# Editing a minibinder against a MerR-type helix-turn-helix protein

Target, an HTH MerR-type domain-containing protein from an Acidobacteriota bacterium (possibly just one domain): MSTYSTVEVAELVEVSWDTLNRWIREKKFPVPPVKSLGRIRVRIWTENDVEKVRKYKSGHYRGKGSRKKRKKRTR

Starting design, a 93-residue minibinder: SSPEAMARFIIRMFKRNPREAIRFLKKLLKKAAKSLEALIKFNEILDIVMDELSKDPGMRKGAQMLKDFLDKAQKNADYPALFDEEEEEEEEQ

Here is the predicted structure of the unmutated complex.
Amino acid sequence: MSTYSTVEVAELVEVSWDTLNRWIREKKFPVPPVKSLGRIRVRIWTENDVEKVRKYKSGHYRGKGSRKKRKKRTR
Amino acid sequence: SSPEAMARFIIRMFKRNPREAIRFLKKLLKKAAKSLEALIKFNEILDIVMDELSKDPGMRKGAQMLKDFLDKAQKNADYPALFDEEEEEEEEQ
């Protein structure tokens, strides 16, 4: 079973750490709970978790690549 | 290779120069953050280091600096304060 740190998730979906953390705070998608490992806090993400982030990004976030791809096609 | 061996190395760095020890810890955390397994090992190392520094009154400066480092990590899930100046993946806009 593949699991990822939050920093890895940001890399995988090609957004900044700050952007991903903001989305987590704003509850844009379901996230795994924060687990305390004594002195540090981590979230343990699965591939399903990453896919939910990707889905949110493609539908709502206009990052550099998404913005260029999405051209303004208003009806 | 053991968490105890790495912790002893870091404690020796704290004894010599706490600022260098913190810089080393930041670099180690950046590397560890790219792997959940490495983060778990990093936490084991931190736990040993903090315990030893907290027991030794002669290490109060280093212990305080480490507490400040960890406080930032605990306040922000997934270490944003440690990476905001790093901006590895963050574009400037």
């Amino acid at each position: 079973m593949s699991t990822y740190s939050t920093v890895e998730v940001a890399e995988l979906v090609e957004v900044s750490w700050d952007t991903l953390n903001r989305w987590i705070r704003e509850k844009k998608f379901p996230v795994p709970p924060v687990k305390s490992l004594g002195r540090i806090r981590v979230r343990i993400w699965t591939e399903n978790d990453v896919e939910k982030v990707r889905k949110y990004k493609s539908g709502h976030y206009r990052g550099k690549g998404s913005r260029k791809k999405r051209k303004k096609r208003t009806r | 290779s053991s968490p105890e061996a790495m912790a002893r190395f870091i404690i020796r760095m704290f004894k010599r120069n706490p600022r260098e020890a913190i810089r080393f810890l930041k670099k180690l955390l950046k590397k560890a953050a790219k792997s959940l397994e490495a983060l778990i090992k990093f936490n084991e190392i931190l736990d040993i280091v903090m315990d030893e520094l907290s027991k030794d009154p002669g290490m109060r400066k280093g212990a305080q600096m480490l507490k400040d480092f960890l406080d930032k990590a605990q306040k922000n899930a997934d270490y944003p304060a440690l990476f905001d100046e790093e901006e590895e993946e963050e574009e400037e806009q």

The target site comprised helix residues Thr6, Val7, Glu8 and Trp17, strand residues Val34 and Arg41 to Arg43, and loop residues Thr3 to Ser5, Leu37 to Ile40, and Ile44. The binder met it mainly with helices 2 to 4 and the following loop.

All structures and binding outcomes here were computed, not measured. Each variant was built on the working design, the best so far, and compared with it.

## Q74N

In binder helix 4, Gln74 hydrogen-bonded through its backbone to target Arg41. With asparagine there, the design ranked better, and the edit was kept. Asn74 bonded to the backbone of target Arg39 and Arg41 and packed against Ile40 and Arg41. The shorter side chain probably placed its amide better against this exposed main chain.

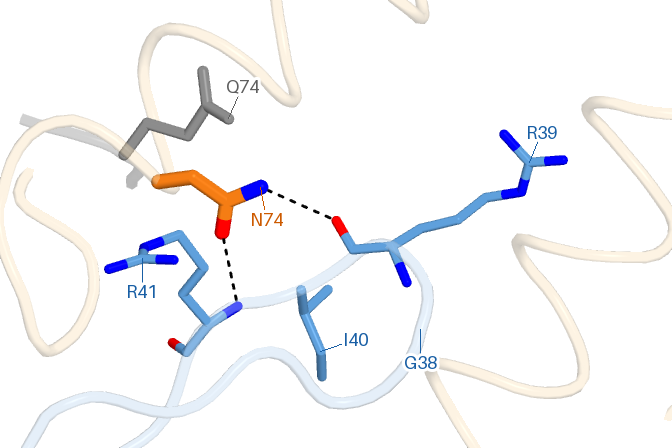
Q74N beside target Gly38 to Arg41, with the old side chain gray, the new one orange and target residues blue. These views use one predicted model apiece and draw its polar contacts as dashes; the text counts only contacts that most of the models share.

## L36M and A81P

Binder Leu36, in helix 3, touched target Thr3 and Ile44 and bonded through its backbone to Glu8; loop residue Ala81 had no stable contact. Predicted affinity was higher, so both edits stayed. Met36 packed against target Thr3, Tyr4, Ser5 and Ile44, while Pro81 made no lasting contact. Flexible methionine may have fitted better, or proline may have stiffened the loop.

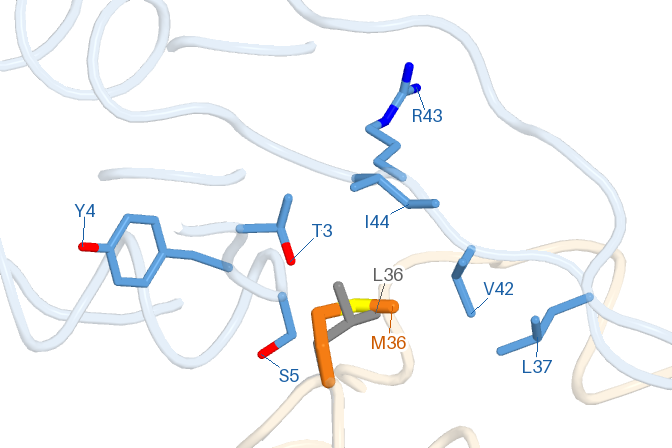
L36M near target Thr3, Tyr4, Ser5 and Ile44.

## K34E and F42K

Binder Lys34, in helix 2, grazed target Ser5, Val7, Glu8 and Glu11, and Phe42, in helix 3, rested on Ile40. This variant ranked far worse and yielded no reliable pose. Either edit could have been responsible: one brought negative charge toward the target's glutamates, and the other replaced a hydrophobic contact with a charged residue.

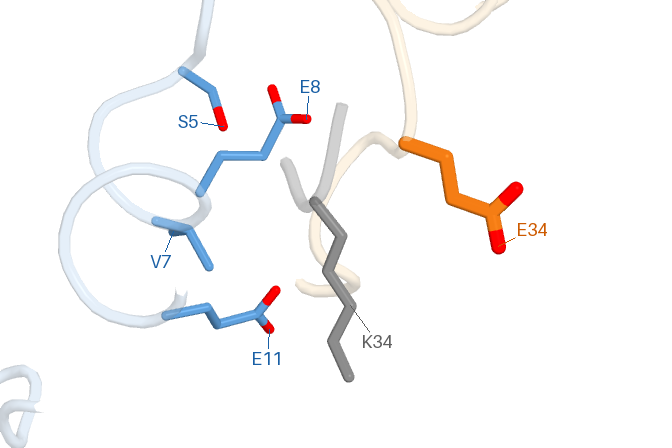
K34E laid onto the earlier design's pose, near target Ser5, Val7, Glu8 and Glu11.

## A33P and Y79K

The backbone of binder Ala33, in helix 2, bonded to target Ser5. Loop residue Tyr79 bonded to the target's Arg41 backbone and packed on Arg41 and Val42. The modelled interaction got much weaker. The pose moved, neither new residue held a contact, and binder Asp78 lost target Thr6. Proline may have distorted the helix, or lysine may have suited the arginine-rich strand poorly.

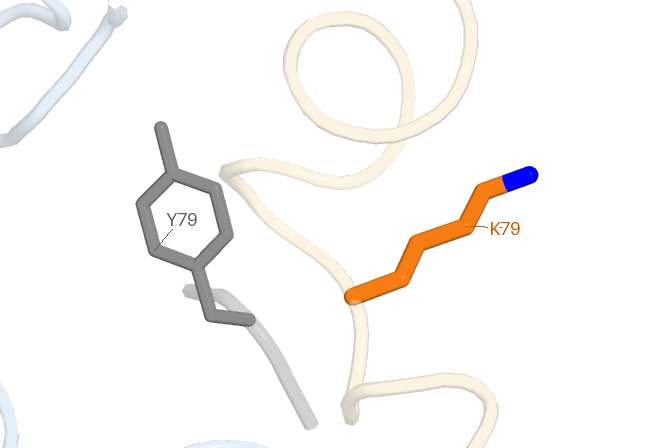
Y79K, with the old binder laid onto the new pose and no target residue close enough to draw.

## N43A

Binder Asn43, in helix 3, bonded to the backbone of target Leu37 and Arg39 and packed against Leu37, Gly38 and Ile40. Alanine left the ranking about the same and was not adopted. It still touched Leu37 and Ile40 without the hydrogen bonds, suggesting that those bonds added little net benefit.

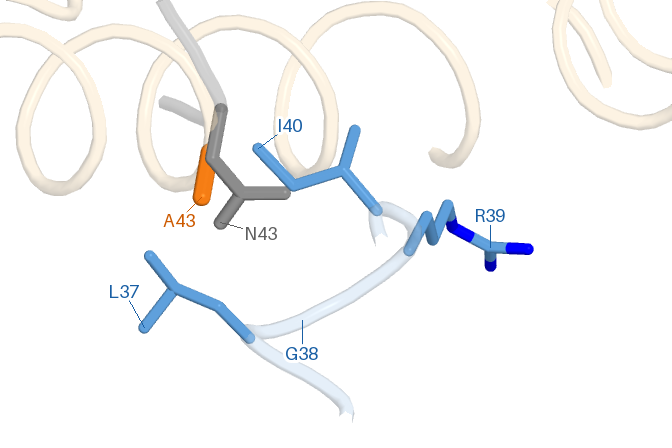
N43A beside target Leu37 to Ile40.

## N43F

The same Asn43, nestled against the target's Leu37 to Ile40 loop, next became phenylalanine. The variant ranked far lower, and no pose could be trusted. Since alanine had been tolerated, the likely problem was the ring's bulk rather than the missing amide.

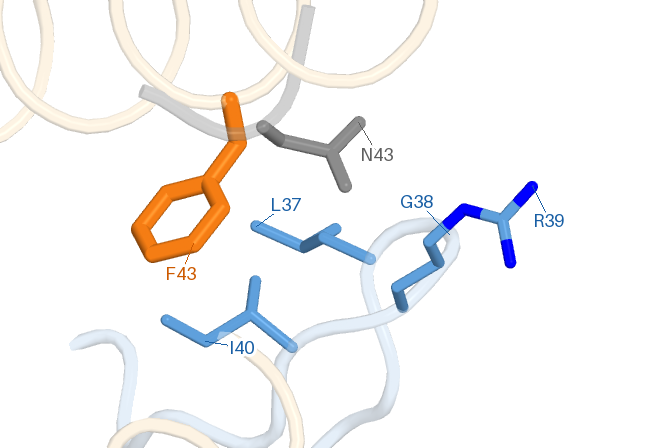
N43F with target Leu37, Gly38, Arg39 and Ile40.

## D47T

Binder Asp47, in helix 3, formed a salt bridge with target Arg39. Predicted affinity hardly changed with threonine, so aspartate remained. Thr47 only brushed Arg39. The bridge was apparently dispensable, as is common where water competes for both charges.

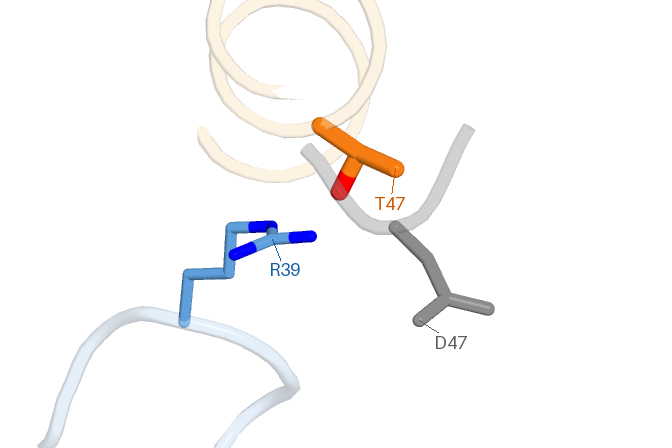
D47T next to target Arg39.

## M36L and N74Q

These edits restored two starting residues. Binder Met36 had packed on target Thr3 to Ser5 and Ile44, and Asn74 had engaged Arg39 to Arg41. The reversion ranked worse. Leu36 touched only Ile44, while Gln74 still bonded to Arg39 and Arg41 but lost Ile40. Reduced packing at either position could explain the drop.

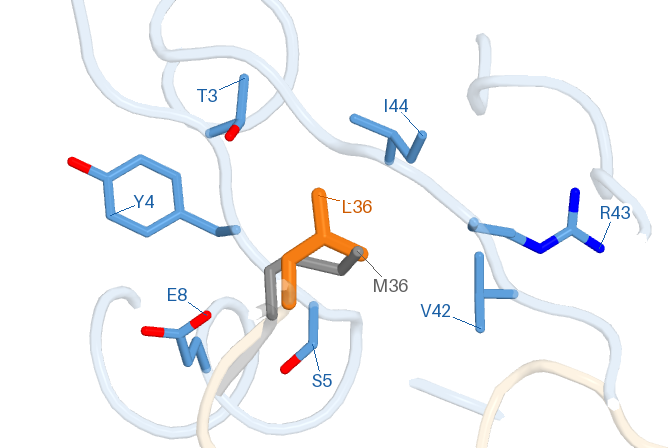
M36L near target Thr3, Tyr4, Ser5 and Ile44.

## A77P

Binder loop residue Ala77 lay against target Val34, Arg41 and Val42. Proline made the modelled interaction stronger and joined the working design. It kept that packing and added a backbone-to-backbone hydrogen bond with target Arg43. Elsewhere, binder Met36 and Leu39 reached target Val42, and Asp51 formed a salt bridge with Arg39. The ring plausibly held the loop in a shape matching the strand.

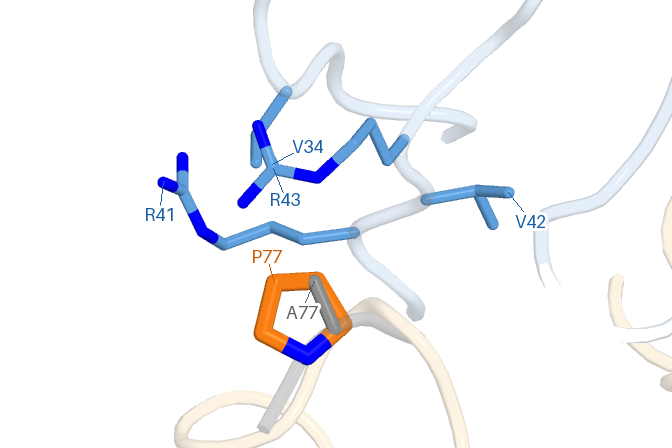
A77P against target Val34 and Arg41 to Arg43.

## N43D and E87D

Binder Asn43 now bonded to the backbone of target Leu37, Arg39 and Ile40, while Glu87, in helix 5, sat near the like-charged target Asp18. The pair ranked higher and was carried forward. Asp43 bonded to the Arg39 and Ile40 backbone and packed on Leu37, Gly38 and Ile40; Asp87 had no persistent contact. A carboxylate accepting bonds from backbone NH groups may have helped, as may reduced repulsion from Asp18.

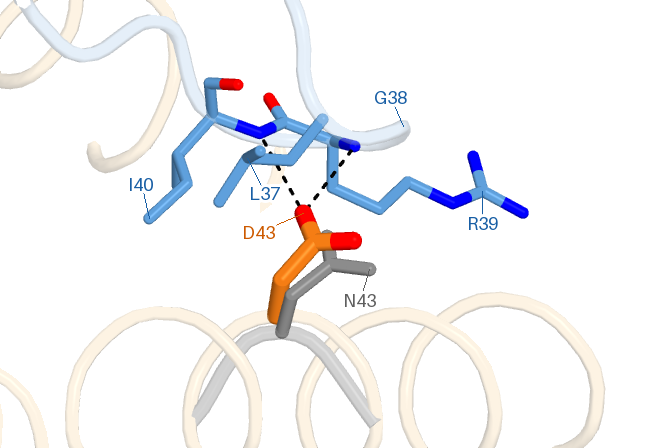
N43D beside target Leu37 to Ile40.

## S35V and D78Q

Binder loop residue Ser35 skimmed target Ser5 and Glu8. Asp78 bonded to target Thr6, formed a salt bridge with Arg43 and packed on both and on Trp17. Predicted affinity fell sharply. Val35 remained peripheral, Gln78 touched only Trp17, and binder Pro77 lost its bond to Arg43. Losing the carboxylate seemed the likelier cause, although valine was not tested alone.

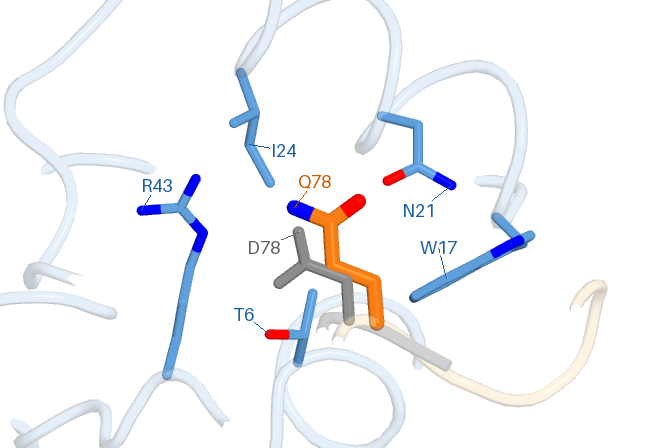
D78Q among target Thr6, Trp17 and Arg43.

## L82K

Leu82, in the binder loop, had no regular target contact. With lysine, the design ranked far worse. Lys82 gained a salt bridge to target Asp18, but binder Pro77 lost its backbone bond to target Arg43. Leucine may have supported the loop's shape, though the contacts did not fully explain so large a drop.

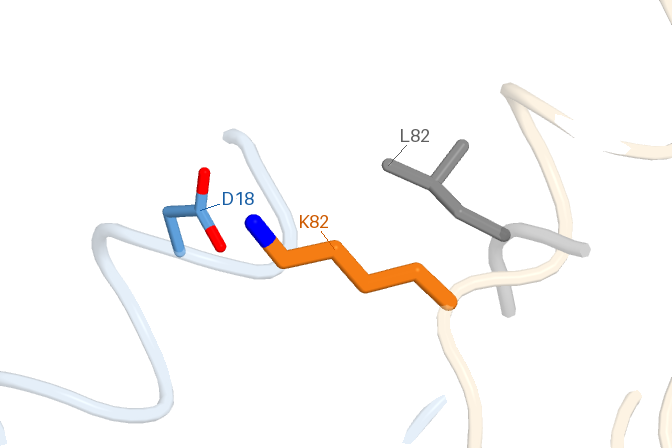
L82K near target Asp18.

## L46N and D47P

In binder helix 3, Leu46 packed against target Arg39, and Asp47 paired with its charge. The variant ranked lower. Both new residues touched Arg39, but the salt bridge was gone. Because D47T had been tolerated, helix disruption by proline or the loss of leucine's hydrophobic surface seemed a better explanation.

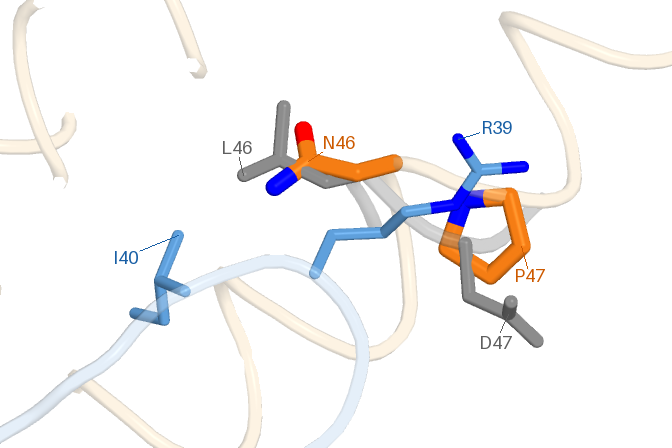
L46N and D47P beside target Arg39 and Ile40.

## F42M and Y79N

Binder Phe42 contacted target Ile40, and Tyr79 lay on Arg41 and Val42, bonding to the Arg41 backbone. The modelled interaction weakened. Neither replacement kept a contact, binder Pro77 lost its bond to target Arg43, and Asp78 lost Thr6. Asp78 had also lost Thr6 in the Y79K variant, hinting that tyrosine braced the loop, though both variants carried a second edit.

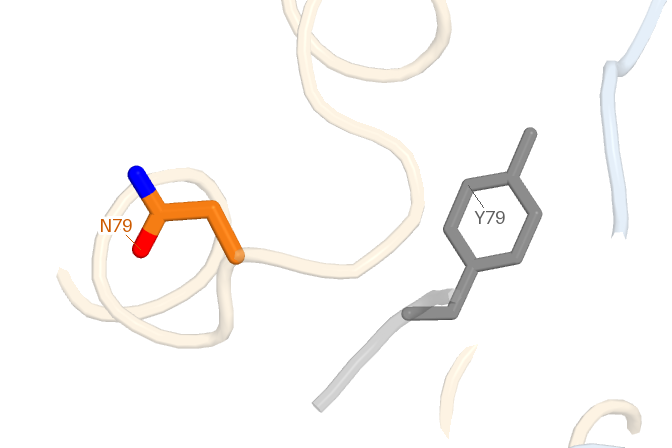
Y79N, with the old binder laid onto the new pose and no target residue within drawing range.

## K31E

Binder Lys31, in helix 2, had no sustained contact with the target. Reversing its charge left predicted affinity about level, and the edit was set aside. Glu31 made no contact either, so it was probably too remote to matter.

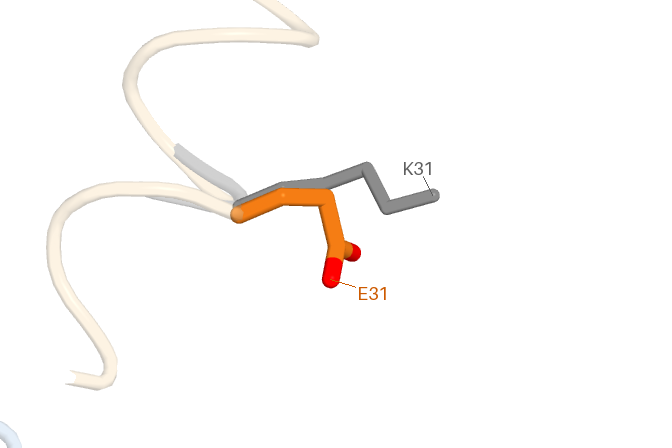
K31E, with no target residue near enough to show.

## I11V and F83V

Neither binder Ile11, in helix 1, nor loop residue Phe83 touched the target consistently. The variant ranked about the same and was not taken up. Both valines also stayed off the interface, and the binder apparently tolerated the smaller side chains.

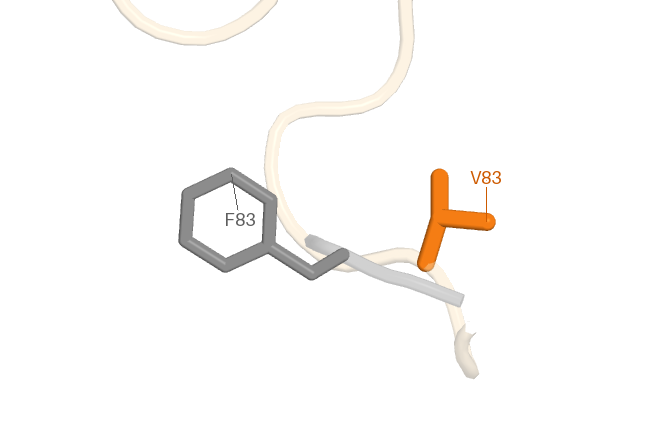
F83V, with no target residue close enough to draw.

## D78S and P81F

Binder Asp78 engaged target Thr6, Trp17 and Arg43, and Pro81 by now rested on Trp17. Predicted affinity was lower. Ser78 touched Thr6 and hydrogen-bonded to Arg43, while Phe81 packed on target Val7 and Trp17. However, the salt bridge disappeared, as did the bonds from binder Pro77 and Tyr79 to the target backbone. The extra packing seemingly could not offset the lost charge or a looser loop.

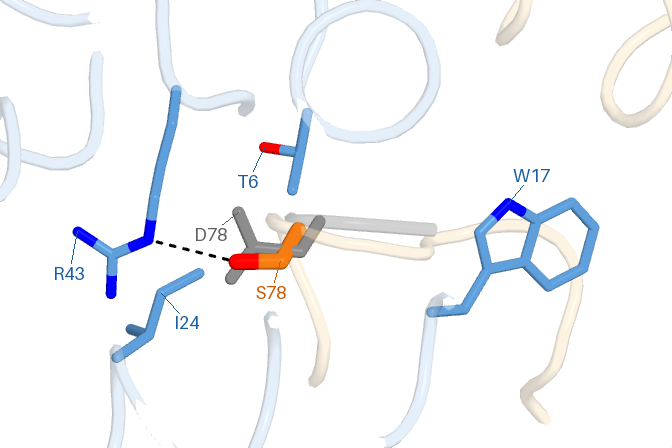
D78S among target Thr6, Trp17 and Arg43.

## The final design

The best design carried L36M, N43D, Q74N, A77P, A81P and E87D. It ranked far better than the start, with a confidently predicted interface.

Final sequence: SSPEAMARFIIRMFKRNPREAIRFLKKLLKKAAKSMEALIKFDEILDIVMDELSKDPGMRKGAQMLKDFLDKANKNPDYPPLFDEEDEEEEEQ

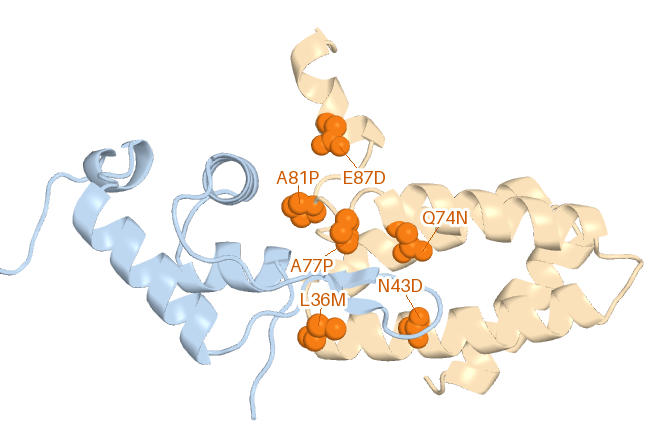
The whole final complex, with the target pale blue, the binder pale orange and side chains that differ from the start as orange spheres.

## What this target wants from a binder

The predictions favored close engagement of the target's Leu37 to Arg43 stretch, especially its backbone. The clearest evidence came from single edits: a short amide at binder 74 and proline at 77. Binder 43 needed a small side chain, with alanine tolerated and aspartate part of an improved pair.

Paired edits gave less certain support to aspartate at binder 78, between target Thr6 and Arg43, and to aromatics at 42 and 79, against target Ile40 and Arg41. They likewise favored methionine at 36, against target Thr3, Tyr4 and Ile44. Binder Leu46 and Met50 packed on target Arg39, and Pro80 and Pro81 on Trp17.

The predictions argued against bulk at binder 43 and, more tentatively, proline at helical positions 33 and 47. Salt bridges were no guarantee of higher predicted affinity: the one at 47 was expendable, and lysine at 82 gained one while ranking far worse. Above all, the models favored preserving the binder's 77 to 82 loop and its backbone bond to target Arg43.